Shaping a nanobody for NrdH-redoxin

How does a binder grip a surface where charges, polar groups and greasy side chains lie side by side? This site on NrdH-redoxin from Clostridium spreads that mixture over helix and loops, and any polar group a nanobody covers there needs a partner to replace the water it loses.

Target sequence: MVKVYSTPTCPWCVKAKSYLKSQNIEFEDLNVQEDLKAREEMLNLSKQSGVPVINVDGNIVVGFDKPAIDNLLLNK

Starting nanobody: QVQLQESGGGLVQAGGSLRLSCVASGRTISDYEMVWFRQAPGKERKFVAAIYRERILYAESVKGRFTISRDNAKNTVHLQMNSLKPEDTAVYYCHSLDFGSQVQYWGKGTQVTVSS

Modelled complex:
């Protein structure tokens, strides 16, 4: 399960989601500006407040770190 | 550039109260999200409370005991901590986020020690 914690106006969030879509990776899109439970979850998991945060089966990637994402998702 | 300075930490007995303050300098933080994190010895940093405009969040472990507030005129955020428990012992960090730029700032932390 891949979860993306994002906001609508975040340019790096848009890039991260577009990348995942281009790789045919399904993900749950969590809007942490409106979904307070998702915001709390993100703050606890990532230990900081910035977006995007990408959770790949419990592995937390802060920011659109393409090499980290590729290692977690494309080497499976 | 924003600089964050925490104060109000110290030693308190279980059941007691402390009020933390975080004063920001450099820029007005009225439209930033302000967050308190804490880190107990040997543990990972954890979320405590956040405030952004009228939106307030609390970690489940502090709900009903802690209250976050903001004084925009003084560029300050407070964390009122009541009914303190030994488990609340940690370094408390003030943190800010500019939602627009995603730039984050951290204070240096203030030690809170709750004795049983």
């Amino acid at each position: 399960m891949v979860k993306v914690y994002s906001t609508p106006t975040c340019p790096w969030c848009v890039k991260a989601k577009s990348y995942l879509k281009s790789q045919n990776i399904e993900f749950e899109d969590l809007n942490v500006q409106e979904d307070l439970k998702a915001r709390e979850e993100m703050l606890n998991l990532s230990k900081q407040s910035g977006v995007p945060v990408i959770n790949v089966d419990g592995n937390i990637v802060v920011g659109f770190d393409k090499p980290a994402i590729d290692n977690l998702l494309l080497n499976k | 550039q924003v600089q964050l300075q925490e104060s109000g930490g110290g030693l308190v007995q279980a059941g007691g109260s402390l009020r933390l303050s975080c004063v920001a300098s450099g820029r007005t933080i009225s439209d930033y999200e302000m967050v308190w994190f804490r880190q107990a010895p040997g543990k990972e940093r954890k979320f405590v409370a956040a405030i952004y405009r009228e939106r307030i969040l609390y970690a489940e472990s502090v709900k009903g005991r802690f209250t976050i507030s903001r004084d925009n005129a003084k560029n300050t955020v407070h964390l009122q901590m009541n009914s303190l428990k030994p488990e609340d012992t940690a370094v408390y960090y003030c943190h800010s986020l500019d939602f627009g730029s995603q730039v984050q700032y951290w204070g240096k932390g203030t030690q809170v020690t709750v004795s049983s």

All structures and binding effects here come from computation, not experiment. Numbering runs sequentially along each chain, with no antibody scheme. Mutations are always in the binder, and each mutant is built on and compared with the reference, the best design so far.

What does R to E at position 55, in CDR2, do to the starting design?

Result: Predicted binding is much weaker, and the reference stays. Binder R55 hydrogen bonds to the backbone of target Q33 and rests against target L36. The mutant cannot be placed reliably, so its contacts offer no explanation.

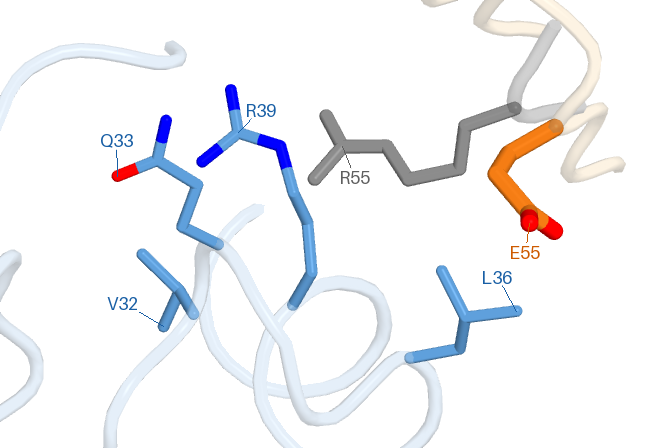
R to E at position 55 near target Q33, L36 and R39, with the old side chain gray, the new one orange and target residues blue. Throughout, dashed lines are the polar contacts of just the one model drawn; the discussion ignores those that don't recur across predictions.

How does L to N at position 97, in CDR3, fare?

Result: The modelled interface improves, and N97 enters the reference. Leucine only lies against target S49, whereas asparagine also hydrogen bonds to it, probably a better match for a hydroxyl group. Nearby, binder S101 gains a backbone hydrogen bond with target V51.

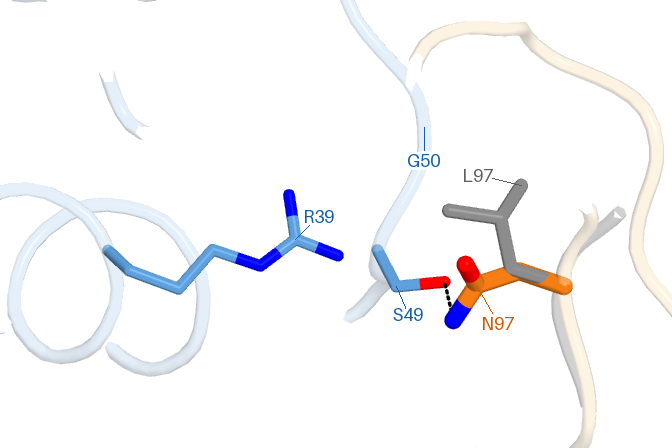
L to N at position 97, with target R39, S49 and G50.

With N97 in place, what comes of R to E at position 55?

Result: The modelled interaction again gets much weaker, so R55 stays. Arginine's contacts with target Q33 and L36 are given up, and no dependable binding arrangement emerges.

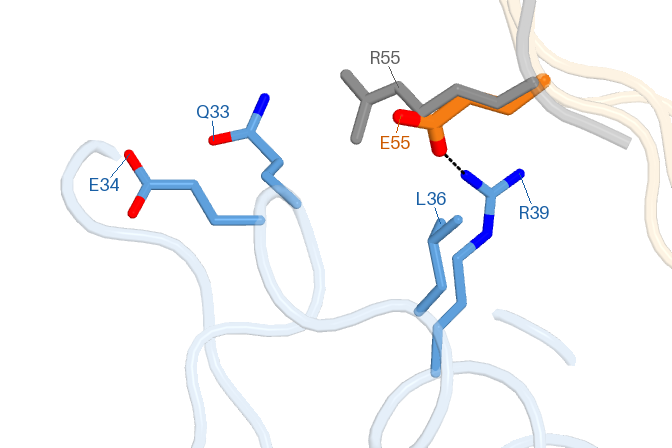
R to E at position 55, with target Q33, E34, L36 and R39.

What about Q to G at position 102, in CDR3?

Result: Predicted binding is reduced, and Q102 remains. Glutamine lies along target G50 and V51 and hydrogen bonds to the backbone of target V51 and P52. Glycine makes no lasting contact, suggesting that this loop needs a side chain to reach it.

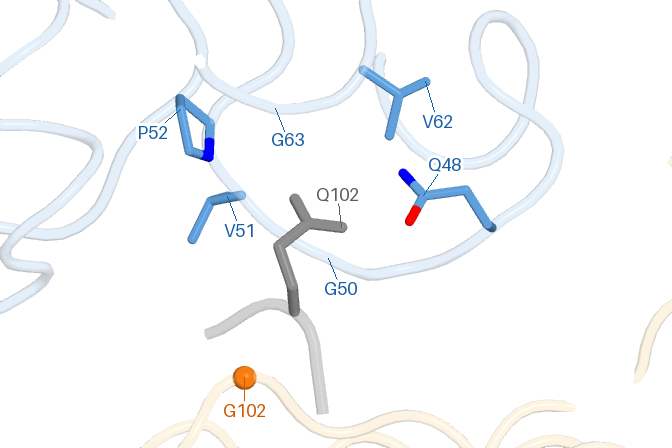
Q to G at position 102, with target G50, V51 and P52.

What follows from E to L at position 33, in CDR1?

Result: The mutation is predicted to stabilize the complex and is kept. Binder E33 forms a salt bridge with target R39, while leucine only grazes target R39 and S49. However, binder Y52 now engages target Q33 and R39, and binder R55 loses its hydrogen bond to target Q33. The new tyrosine contacts may outweigh the losses.

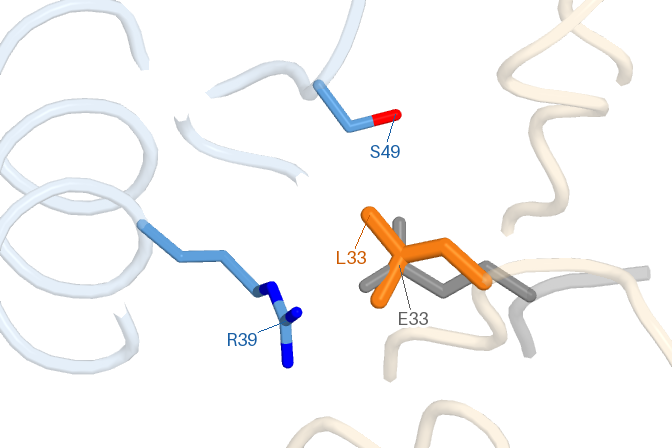
E to L at position 33, with target R39 and S49.

What if a mutant combines R to V at position 55, I to M at 56, L to R at 57 and N to S at 97?

Result: The modelled interface deteriorates sharply, and none is kept. Binder V55 still meets target L36, S97 still bonds to target S49, and M56 has no stable contact. Binder R57 gains a salt bridge with target E40 but gives up leucine's contacts with target L36 and R39. That lost packing may matter, though no single mutation can be blamed.

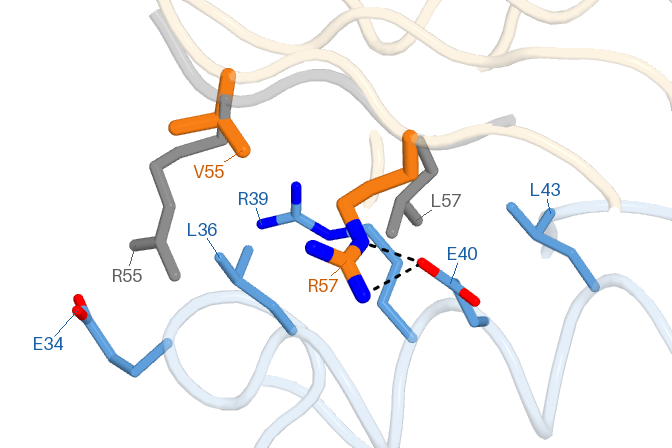
L to R at position 57 and R to V at 55, with target L36, R39 and E40.

On a reference carrying L33 and N97, what does R to E at position 55 do?

Result: Predicted binding is stronger, and E55 is carried forward. Here arginine only leans on target L36, whereas glutamate forms a salt bridge with target R39. Earlier, binder E33 held that partner and may have repelled a second acid, and R55 still had a hydrogen bond to lose. A mutation's value can depend on its neighbours.

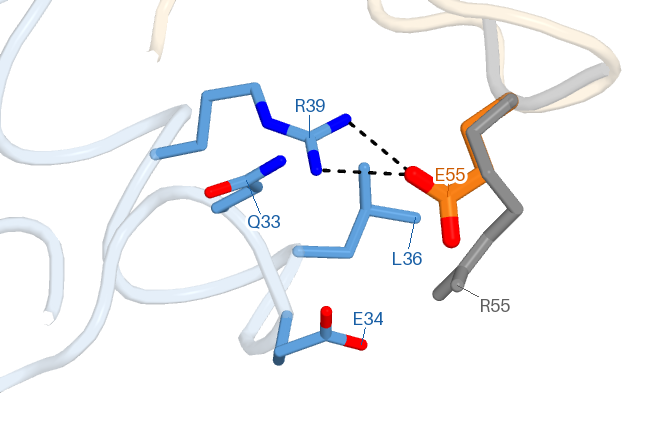
R to E at position 55, beside target Q33, L36 and R39.

How do V to P at position 35, R to H at 53, F to T at 99 and G to S at 100 act together?

Result: Predicted binding is greatly reduced, and the reference stands. Binder P35 gains contact with target L43 and S49, and the S100 backbone bonds to target W12. But T99 trades phenylalanine's contacts with target T7, V32, Q33 and R39 for target V51, while binder H53 and Y52 let go of target Q33. Losing the ring or straining the fold with proline could each contribute.

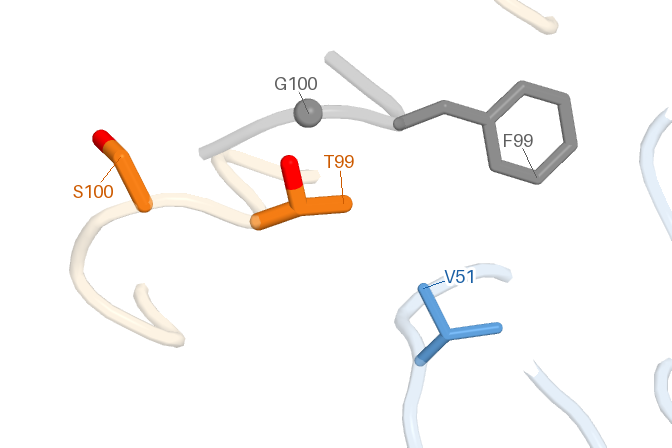
F to T at position 99 and G to S at 100 near target V51, with the old binder laid onto the new pose.

What is the effect of Y to K at position 52, in CDR2?

Result: The modelled interaction gets weaker, so Y52 stays. Tyrosine hydrogen bonds to target Q33 and lies against both it and target R39. Lysine merely brushes that arginine, whose like charge probably makes it a poor partner.

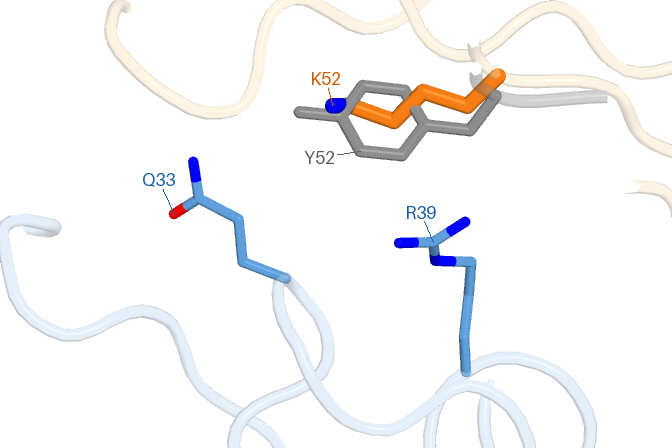
Y to K at position 52, with target Q33 and R39.

And E to Y at position 55?

Result: This is predicted to destabilize the complex, and E55 remains. The salt bridge with target R39 gives way to glancing contact with target L36 and R39, suggesting that charge now serves better here than bulk.

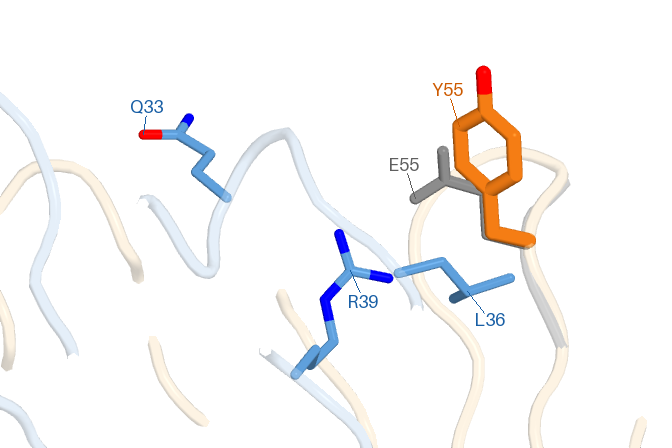
E to Y at position 55, with target Q33, L36 and R39.

What happens with Q to N at position 102?

Result: Predicted binding is improved, and N102 joins the reference. Both amides touch target V51 and bond to its backbone. The shorter one may let the loop settle closer, since binder Q104 gains hydrogen bonds to target S49 and the backbone of target G50.

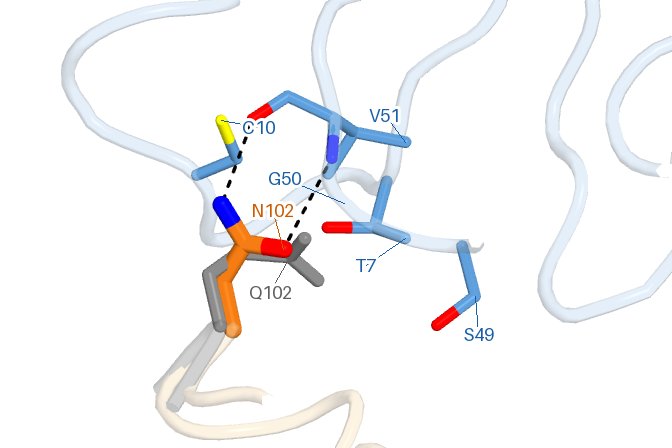
Q to N at position 102, with target S49, G50 and V51.

What of L to Y at position 57, Y to M at 58, F to Y at 99 and N to L at 102?

Result: Predicted binding is far weaker, and all are dropped. In the reference, L57 sits against target L36, R39 and E40, F99 against target T7, V32 and Q33, and N102 bonds to the backbone of target V51. A leucine side chain cannot make that bond, but with no trustworthy model of the mutant complex, the cause stays open.

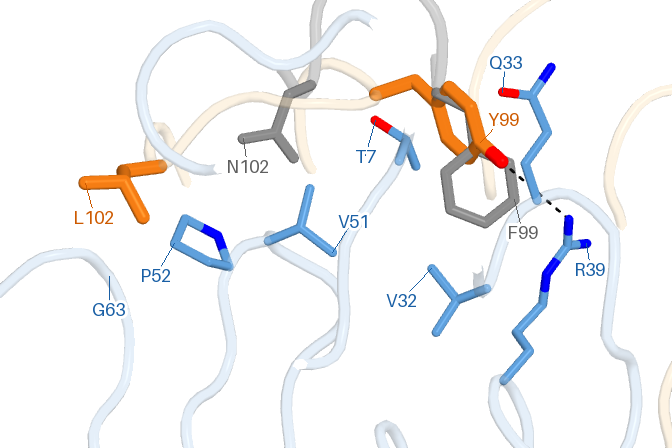
F to Y at position 99 and N to L at 102, with target T7, V32, Q33 and V51.

How does a mutant with I to L at position 56, Y to L at 58, H to N at 95 and G to A at 100 compare?

Result: The modelled interaction gets stronger, and all are kept. Binder N95 bonds to target S49 as histidine does, L58 skims target E40 as tyrosine does, and L56 and A100 make no lasting contact. Binder V35 settles against target L43, but N97 and Q104 lose some hydrogen bonding. These contacts neither clearly explain the gain nor single out a mutation.

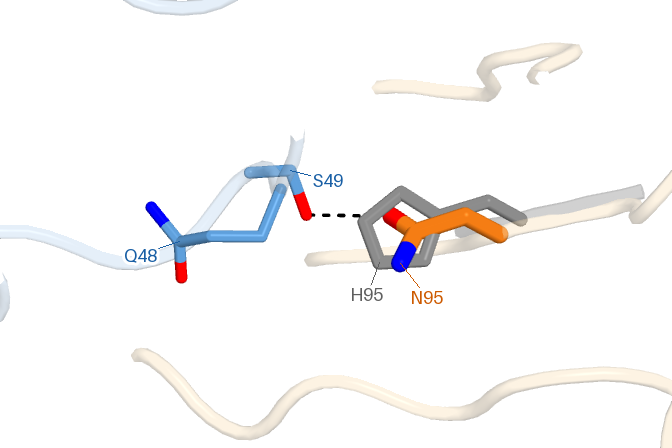
H to N at position 95, with target Q48 and S49.

Where does L to R at position 58 lead?

Result: Predicted binding is essentially unchanged, and L58 stays. Either side chain only skims target E40, so a nearby opposite charge does not guarantee a salt bridge.

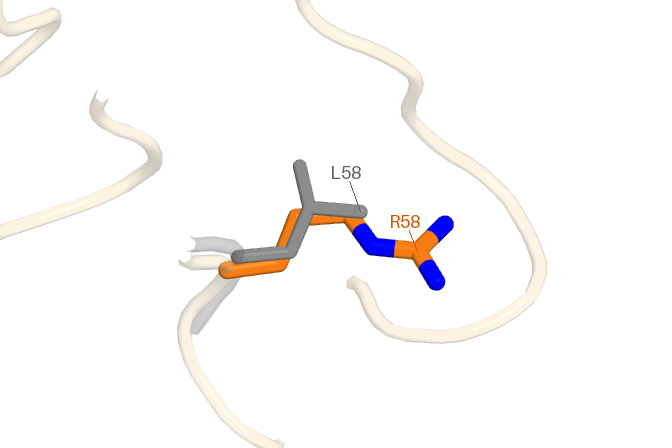
L to R at position 58, with no target residue close enough to draw.

What does F to A at position 99 do?

Result: The modelled interface deteriorates, and F99 is retained. The ring covers target T7, V32 and Q33, while alanine scarcely reaches target T7 and T9. Binder Y52 also loses its hydrogen bond to target Q33, and binder R53 its salt bridge with target E34, so the ring may brace its neighbours.

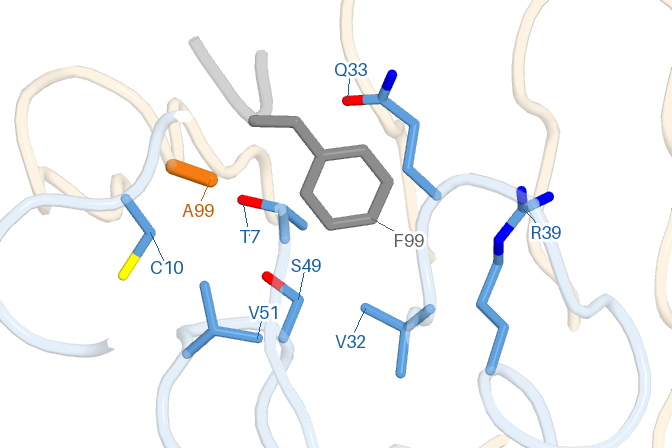
F to A at position 99, with target T7, V32 and Q33.

How about Y to S at position 52?

Result: Predicted binding is weaker, and the reference keeps Y52. Serine has a hydroxyl too, but it loses target Q33 and hardly meets target R39, and binder R53 loses its salt bridge with target E34. As with lysine, the ring's reach and flat face seem to be missed.

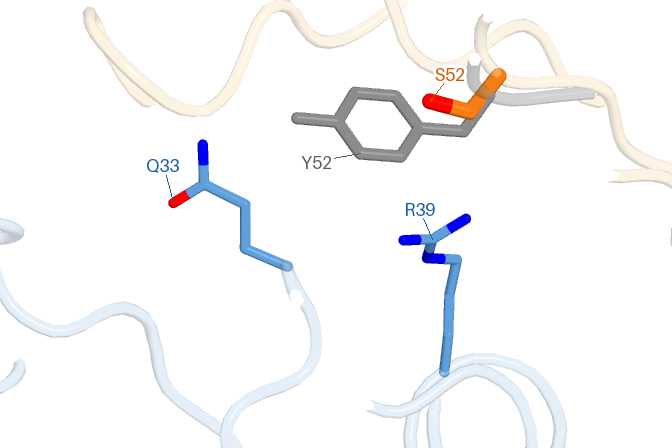
Y to S at position 52, with target Q33 and R39.

What comes of L to S at position 33?

Result: The mutation is predicted to destabilize the complex greatly, so L33 stays. Only faint contacts with target R39, L43 and S49 disappear, too little to explain the drop. Since leucine outperforms both serine and glutamate, nonpolar bulk may support the surrounding interface.

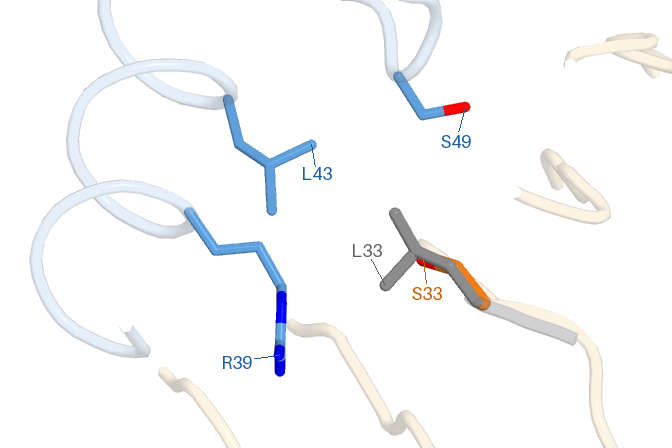
L to S at position 33, with target R39, L43 and S49.

The best design overall carries L33, E55, L56, L58, N95, N97, A100 and N102. Its predicted binding is far stronger than at the start, and its interface is modelled with confidence.

Final sequence: QVQLQESGGGLVQAGGSLRLSCVASGRTISDYLMVWFRQAPGKERKFVAAIYREELLLAESVKGRFTISRDNAKNTVHLQMNSLKPEDTAVYYCNSNDFASNVQYWGKGTQVTVSS

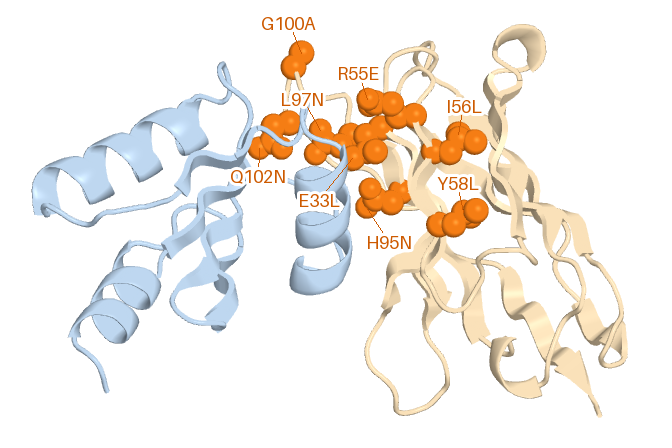
The whole final complex, with the target pale blue, the binder pale orange and side chains that differ from the start as orange spheres.

For this target, the predictions favor aromatic rings at binder positions 52 and 99 around target Q33, leucine at 33 and, once that leucine is present, glutamate at 55 to pair with target R39. Along the target loop from Q48 to V51 they favor hydrogen-bonding amides, especially binder N97 and N102, accompanied by N95 and Q104. Other binder contacts persist without being tested alone: V35, F47 and L57 on the target helix, R53 with target E34, and framework F37, E44, R45 and W106 around target K47 and Q48. The predictions argue against acids at both 33 and 55, serine at 33, giving up either ring, or removing the side chain at 102.